Engineer: The target is the cell division protein ZapA from Acidobacteriota: MAAMPNQSIKVVIYNQTYTLRSDHDPAYIQELAAYVDERMNEIASGSMTVDSLRVAILAGIQIADELHQSRRELKDTEQEVAERSTKYAELLDQFLRAEMNGDGV

The starting minibinder is: SELDEIRRDNRGHMRLLERTIEDAQEALEAGRPVSRADRRYLRGVVARAREQLAVARRNEEMIDIIRRFRRRKARRRRRRPGRRRRR

This is the structural model for those sequences.
Amino acid sequence: MAAMPNQSIKVVIYNQTYTLRSDHDPAYIQELAAYVDERMNEIASGSMTVDSLRVAILAGIQIADELHQSRRELKDTEQEVAERSTKYAELLDQFLRAEMNGDGV
Amino acid sequence: SELDEIRRDNRGHMRLLERTIEDAQEALEAGRPVSRADRRYLRGVVARAREQLAVARRNEEMIDIIRRFRRRKARRRRRRPGRRRRR
């Protein structure tokens, strides 16, 4: 999504309306707000009387955990691919050397 | 054959690397990372994936080279199977 001029965007999070100033696409900001709202409502559904600040903090921790999990998955994928690509490069070098050295006659 | 198997796996890895680059670049363009550390991390992912793609592309070229050598040798053997021995 491309950056836009700063503008005011209304969002509803946990039954409260906020006006955010952002240079992001308004649709993207609405998506983020909906995601936070969903996390907060899930946490609140486990207890009837949880302070809204505490719910927001717990949602923040959950989102940070999701971010860390996504980073770990990307790192594991990178490492797995690098190991396999390098292994193939070594094998192919061995095959080429055999073709050039052993069967030229 | 072993070269067919290596090519299949190598091409699968190339597709994964290309998808990883696309996803990381989309996240950077959308402004999803909120911190300089997160943006630096994603840029690192792109850079490393591009390096790995270069290795994978070289593997494709090497497979083609090896196959050309093998086909050339096979044609020479079929053309003159008994020429080395006169009798």

Where do they meet?

Analyst: The binder's two helices lie mainly along the target's helical stretch from Arg71 to Asp103, and their connecting loop reaches the target's Tyr28. All structures and outcomes here are computed, not measured.

Engineer: Each step swaps binder residues in the running best. First is A37E, in helix 2, where alanine has no steady contact. Could it weaken the interaction?

Analyst: Unlikely; it should stay similar. Glutamate finds no partner either, so we keep the starting design.

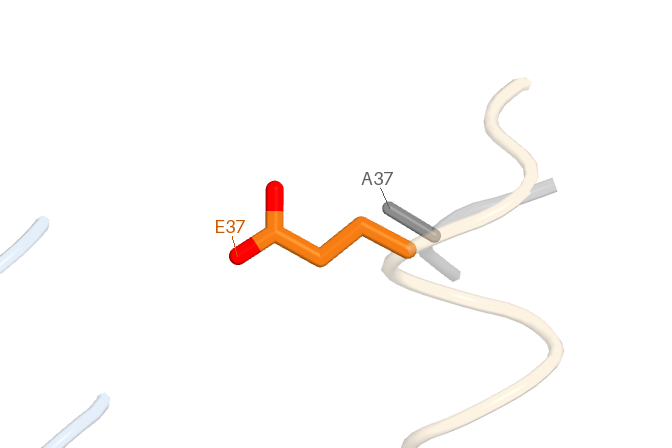
A37E, with no target residue near enough to draw; close-ups show old side chains gray, new ones orange and target residues blue. These views use one predicted model apiece and draw its polar contacts as dashes; the discussion ignores those that don't recur across predictions.

Engineer: R70Y replaces a helix 2 arginine that salt-bridges to the target's Glu99. Its effect?

Analyst: Negative, by prediction. No reliable pose emerges, perhaps because tyrosine cannot supply the charge pairing.

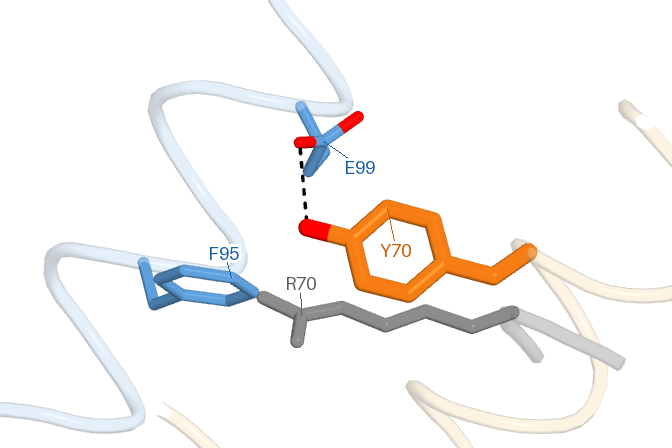
R70Y with the target's Phe95 and Glu99.

Engineer: In helix 2, Arg48 packs against and salt-bridges to the target's Glu78. Does R48N reduce affinity?

Analyst: No, predicted affinity seems steady. Asparagine makes no lasting contact, so the bridge looks dispensable in this design. Arg48 stays.

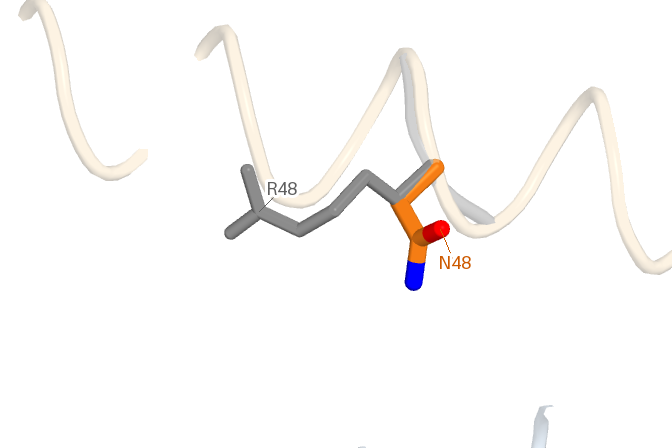
R48N, with no target residue near enough to draw.

Engineer: One turn along, Gln52 rests on the target's Ala82. Could Q52R weaken the interaction?

Analyst: Unlikely; it should strengthen it. Arginine keeps Ala82, packs against the target's Glu78 and hydrogen-bonds to its backbone. Its reach and charge plausibly suit that acidic spot. This becomes the running best.

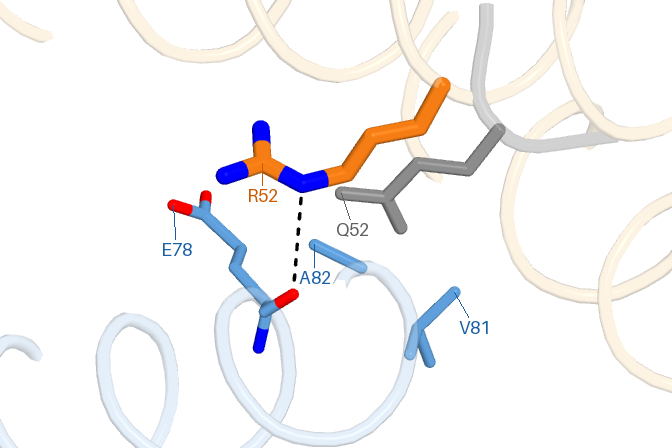
Q52R with the target's Glu78, Val81 and Ala82.

Engineer: Next are R32I, Y41H and F69V. The loop's Arg32 now lacks a steady partner; in helix 2, Tyr41 touches the target's Arg71, and Phe69 its Leu96 and Glu99. Their effect?

Analyst: Negative, as modelled. Ile32 reaches the target's Tyr28, His41 loses contact, and Val69 shifts to the target's Met100. Shrinking two aromatics may cost packing, but no swap is isolated.

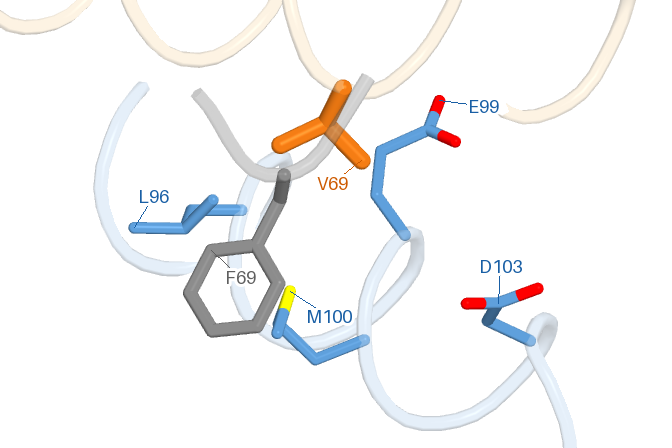
F69V with the target's Leu96, Glu99, Met100 and Asp103.

Engineer: Arg48 still bridges to the target's Glu78. Does R48A reduce affinity?

Analyst: Yes, predicted affinity seems to decrease. Alanine only grazes Glu78, and the binder's Arg52 loses its backbone bond there. Asparagine was tolerated without the bridge, so the difference may lie in alanine itself or in having Arg52 nearby.

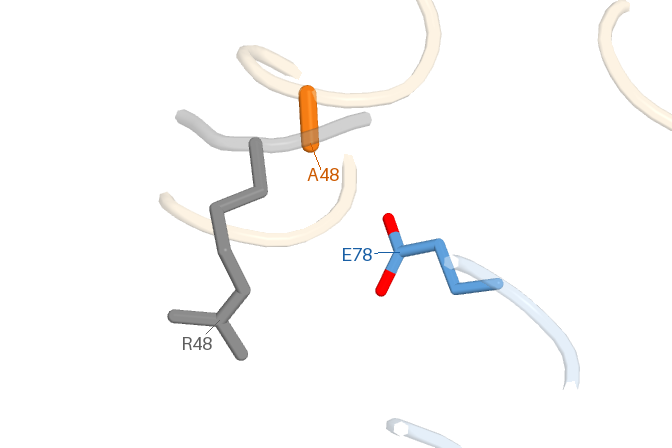
R48A with the target's Glu78.

Engineer: Take N59W, R70K and K73N, in helix 2. Asn59 bonds to the target's Ser85 backbone and touches its Ala89 and Leu92; Arg70 and Lys73 pair with its Glu99. Could these weaken the interaction?

Analyst: Yes, they likely weaken it greatly, leaving no dependable pose. Tryptophan may crowd a tight spot while Asn73 removes a charge, though the causes are inseparable.

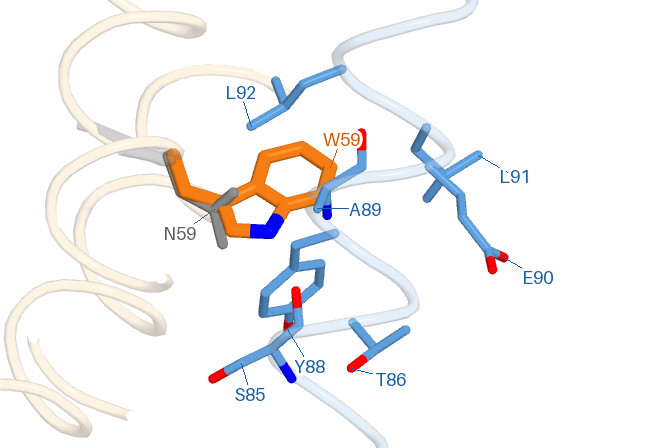
N59W laid onto the earlier pose, with the target's Ser85, Tyr88, Ala89 and Leu92 among the residues drawn.

Engineer: Met62, in helix 2, lies against the target's Leu92 and Leu96. What's the effect of M62K?

Analyst: Positive, by prediction. Lysine keeps both leucines and adds a salt bridge to the target's Asp93, probably because its long stem replaces methionine while its tip supplies charge. The distant binder loop also gains contacts with the target's His24, Asp25 and Tyr28. This is the new running best.

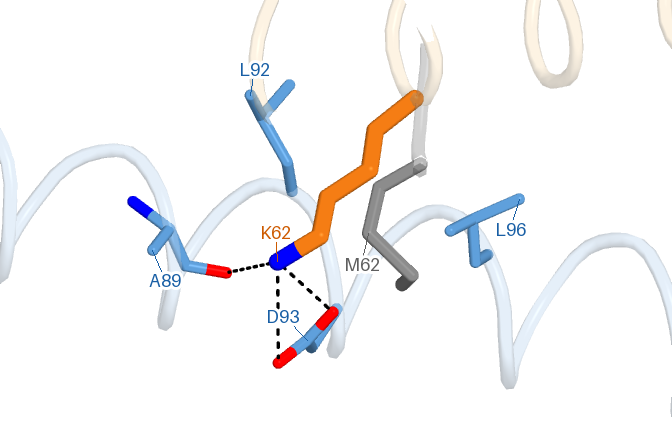
M62K with the target's Ala89, Leu92, Asp93 and Leu96.

Engineer: In helix 1, Glu2 touches the target's Phe95, Leu17 packs on its Val81, and Glu29 brushes its Met1. Do E2A, L17Q and E29R reduce affinity?

Analyst: Yes, computed affinity seems to decrease. Ala2 and Arg29 have no steady partners, Gln17 hardly reaches Val81, and some loop contacts go. Lost packing may outweigh a new bridge from the binder's Arg52 to the target's Glu78.

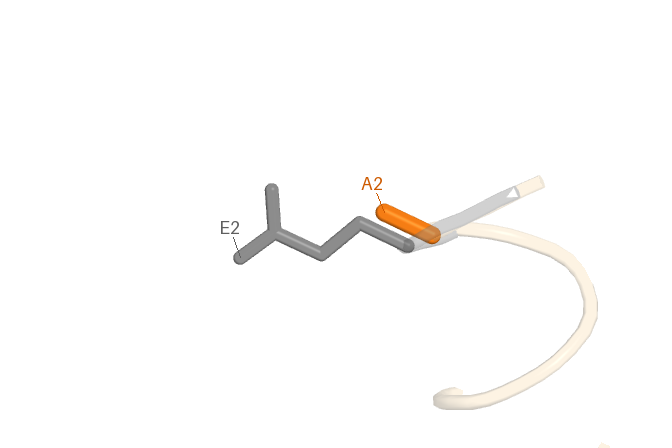
E2A, with no target residue near enough to draw.

Engineer: Now L3R, R52A and I66M. Leu3, in helix 1, touches the target's Phe95; Arg52 its Ala82; and Ile66, in helix 2, its Leu92, Phe95 and Leu96. Could these weaken the interaction?

Analyst: Yes, likely by a lot, and the pose becomes uncertain. Putting charge against a hydrophobic patch and removing Arg52 are both plausible causes.

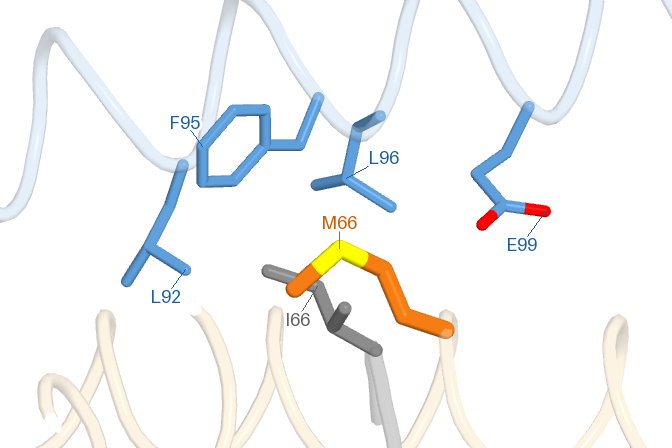
I66M with the target's Leu92, Phe95, Leu96 and Glu99.

Engineer: The loop's Val34 just grazes the target's His24. V34Q?

Analyst: Negative, as computed. Glutamine packs against His24, but neighbouring loop residues lose backbone bonds to the target's His24 and Asp25 and packing on its Tyr28. The swap may shift the loop.

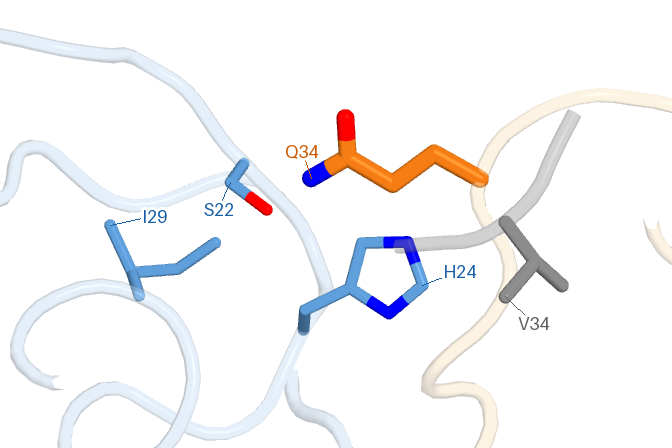
V34Q with the target's Ser22, His24 and Ile29.

Engineer: Val45, in helix 2, sits against the target's Leu74. Does V45Y reduce affinity?

Analyst: Yes, predicted affinity seems to decrease. Tyrosine keeps Leu74 and adds the target's Glu78, yet loop contacts with its His24 and Asp25 disappear. The ring may nudge the binder aside.

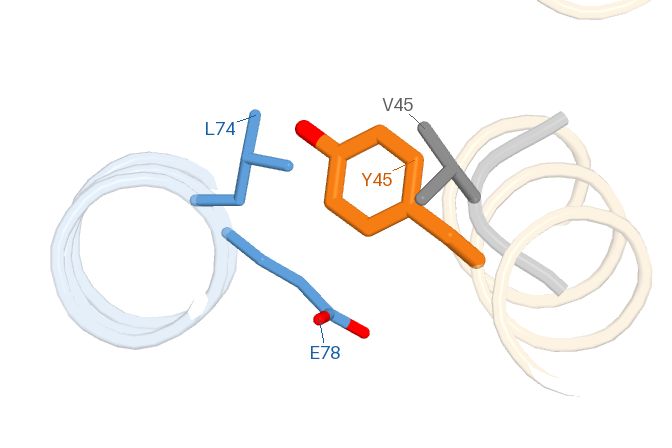
V45Y with the target's Leu74 and Glu78.

Engineer: Consider L3A, I6R and P33Q. In helix 1, Leu3 meets the target's Phe95, and Ile6 its Tyr88, Leu91 and Leu92. The loop's Pro33 touches its His24, Tyr28, Ile29 and Leu32. Could these weaken the interaction?

Analyst: Yes, they likely weaken it sharply. No trustworthy pose remains. All three shrink nonpolar side chains or make them polar, so lost hydrophobic packing is a reasonable inference.

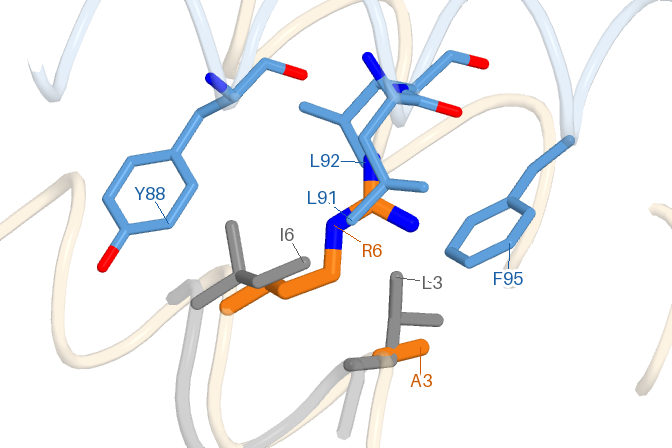
I6R and L3A laid onto the earlier pose, with the target's Tyr88, Leu91, Leu92 and Phe95.

Engineer: Ala30, ending helix 1, brushes the target's Met1 and Asp25. What's the effect of A30Y?

Analyst: Negative, by prediction. Tyrosine finds no partner, the loop loses the target's Asp25 and Tyr28, and the binder's Val45 leaves the target's Leu74. Bulk may unsettle this turn.

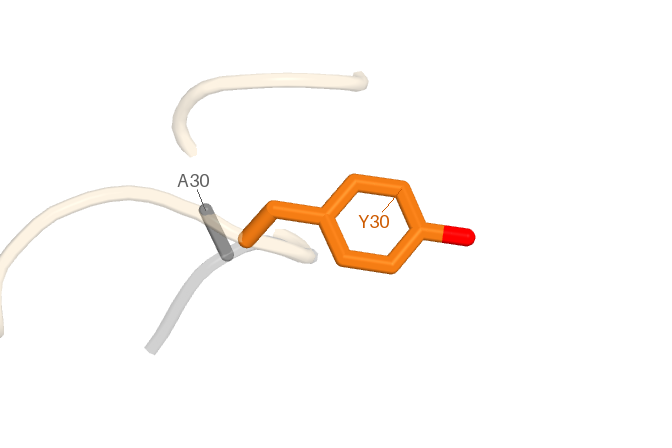
A30Y, with no target residue near enough to draw.

Engineer: Ile66 covers the target's Leu92, Phe95 and Leu96. Does I66T reduce affinity?

Analyst: No, modelled affinity seems steady. Threonine only skims those residues and the loop loses backbone bonds, so the contacts don't explain this tolerance. Ile66 stays.

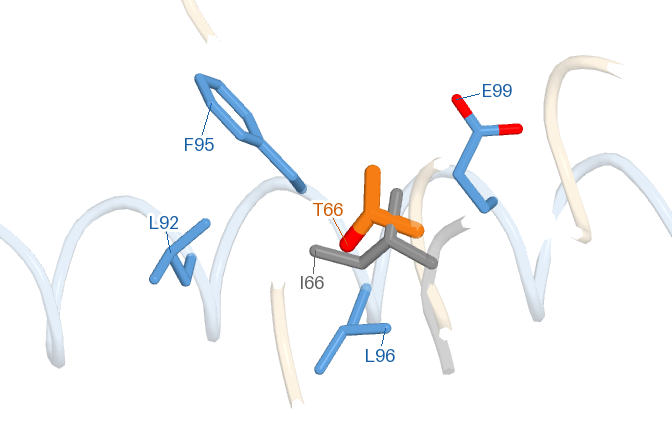
I66T with the target's Leu92, Phe95, Leu96 and Glu99.

Engineer: Thr20, in helix 1, has no steady contact. Could T20I weaken the interaction?

Analyst: Unlikely; it should stay similar. Isoleucine reaches the target's Leu74, but that apparently adds little, and the swap isn't kept.

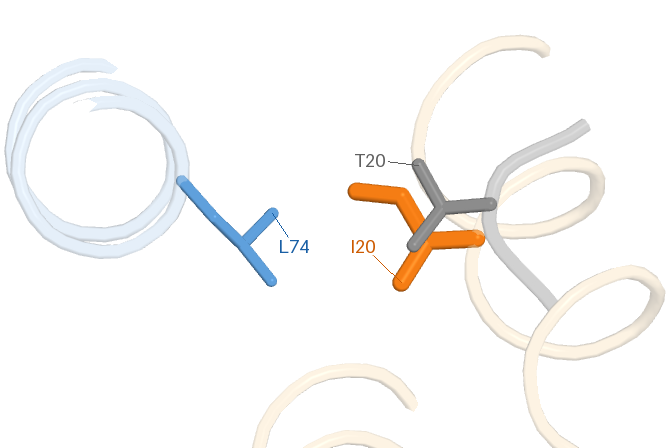
T20I with the target's Leu74.

Engineer: What about L28P, F69A and R72I? Phe69 packs against the target's Glu99 and Met100; Leu28 in helix 1 and Arg72 in helix 2 have no steady partners. Their effect?

Analyst: Negative, as modelled. Ala69 scarcely reaches Glu99, the other two remain unengaged, and some helix 1 and loop contacts go. The missing ring or a helix-breaking proline could be responsible.

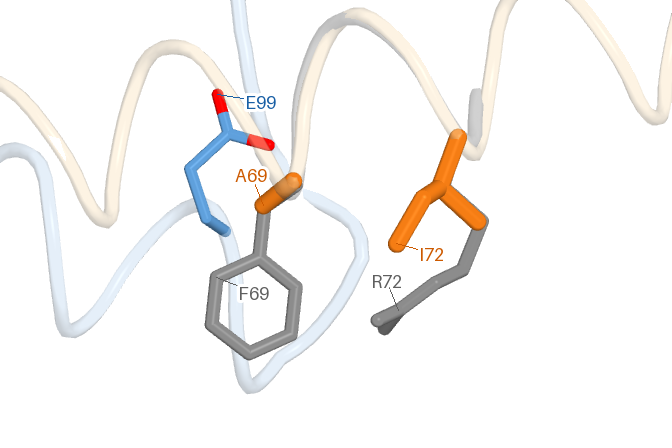
F69A and R72I with the target's Glu99.

Engineer: Leu3 touches the target's Phe95; His13, also in helix 1, its Val81 and Arg84; and Val55, in helix 2, its Ser85. Do L3I, H13I and V55F reduce affinity?

Analyst: No, predicted affinity seems to increase. Ile3 keeps Phe95, Ile13 keeps Arg84, and Phe55 spreads over the target's Ser85, Thr86 and Ala89. The binder's Arg52 gains the target's Val81 and a hydrogen bond to Ser85, while some loop contacts go. Fuller central packing may explain it, though credit belongs to the set, which becomes the running best.

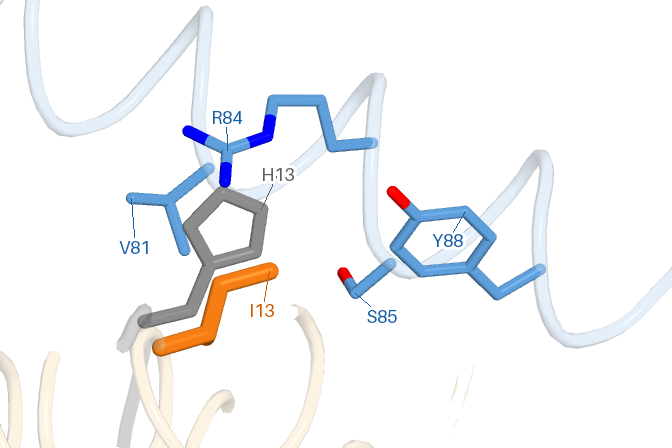
H13I with the target's Val81, Arg84, Ser85 and Tyr88.

Engineer: Now G31Y, K62H and K73L. The loop's Gly31 bonds through its backbone to the target's His24, Lys62 touches both leucines and bridges to its Asp93, and Lys73 bridges to its Glu99. Could these weaken the interaction?

Analyst: Yes, they likely do. Tyr31 trades His24 for the target's Tyr28, His62 keeps only the leucines, and Leu73 loses contact. Losing two salt bridges is a plausible cause, though not isolated.

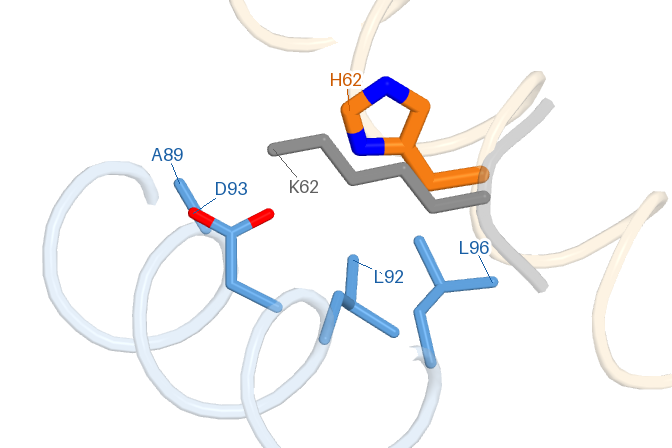
K62H with the target's Ala89, Leu92, Asp93 and Leu96.

Engineer: Which design comes out best?

Analyst: The one carrying L3I, H13I, Q52R, V55F and M62K, predicted to bind far better than the start, with a confidently modelled interface: SEIDEIRRDNRGIMRLLERTIEDAQEALEAGRPVSRADRRYLRGVVARARERLAFARRNEEKIDIIRRFRRRKARRRRRRPGRRRRR

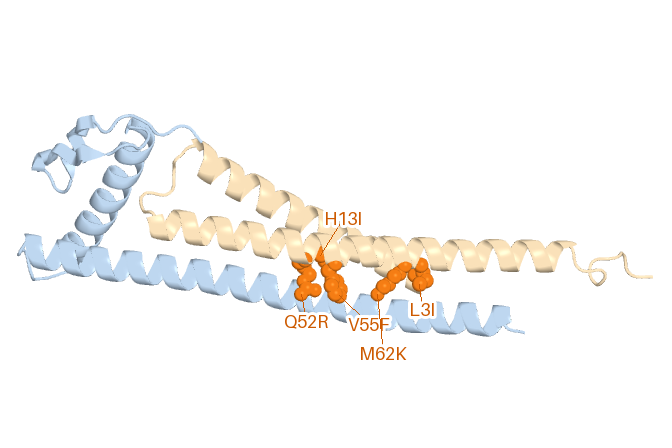
The final complex, with the target pale blue, the binder pale orange and side chains that differ from the start as orange spheres.

Engineer: So what does this target want?

Analyst: The predictions favor hydrophobic cover for its Tyr88, Leu91, Leu92, Phe95 and Leu96, here from the binder's Ile3, Ile6, Ile63 and Ile66, although threonine is tolerated at 66. They favor long, positive binder side chains along the acidic stretch: Arg48 and Arg52 near the target's Glu78, Lys62 at its Asp93, and Arg70 and Lys73 at its Glu99. The single swaps that improve predicted binding, Q52R and M62K, both keep existing packing while adding a polar contact. Binder aromatics at 41, 55 and 69 and the small Asn59 also fit, though that evidence comes from combined swaps.

The predictions argue against tyrosine at binder positions 30, 45 and 70, glutamine at 34 and alanine at 48, and more tentatively against arginine at 3 or 6, facing the target's hydrophobic patch.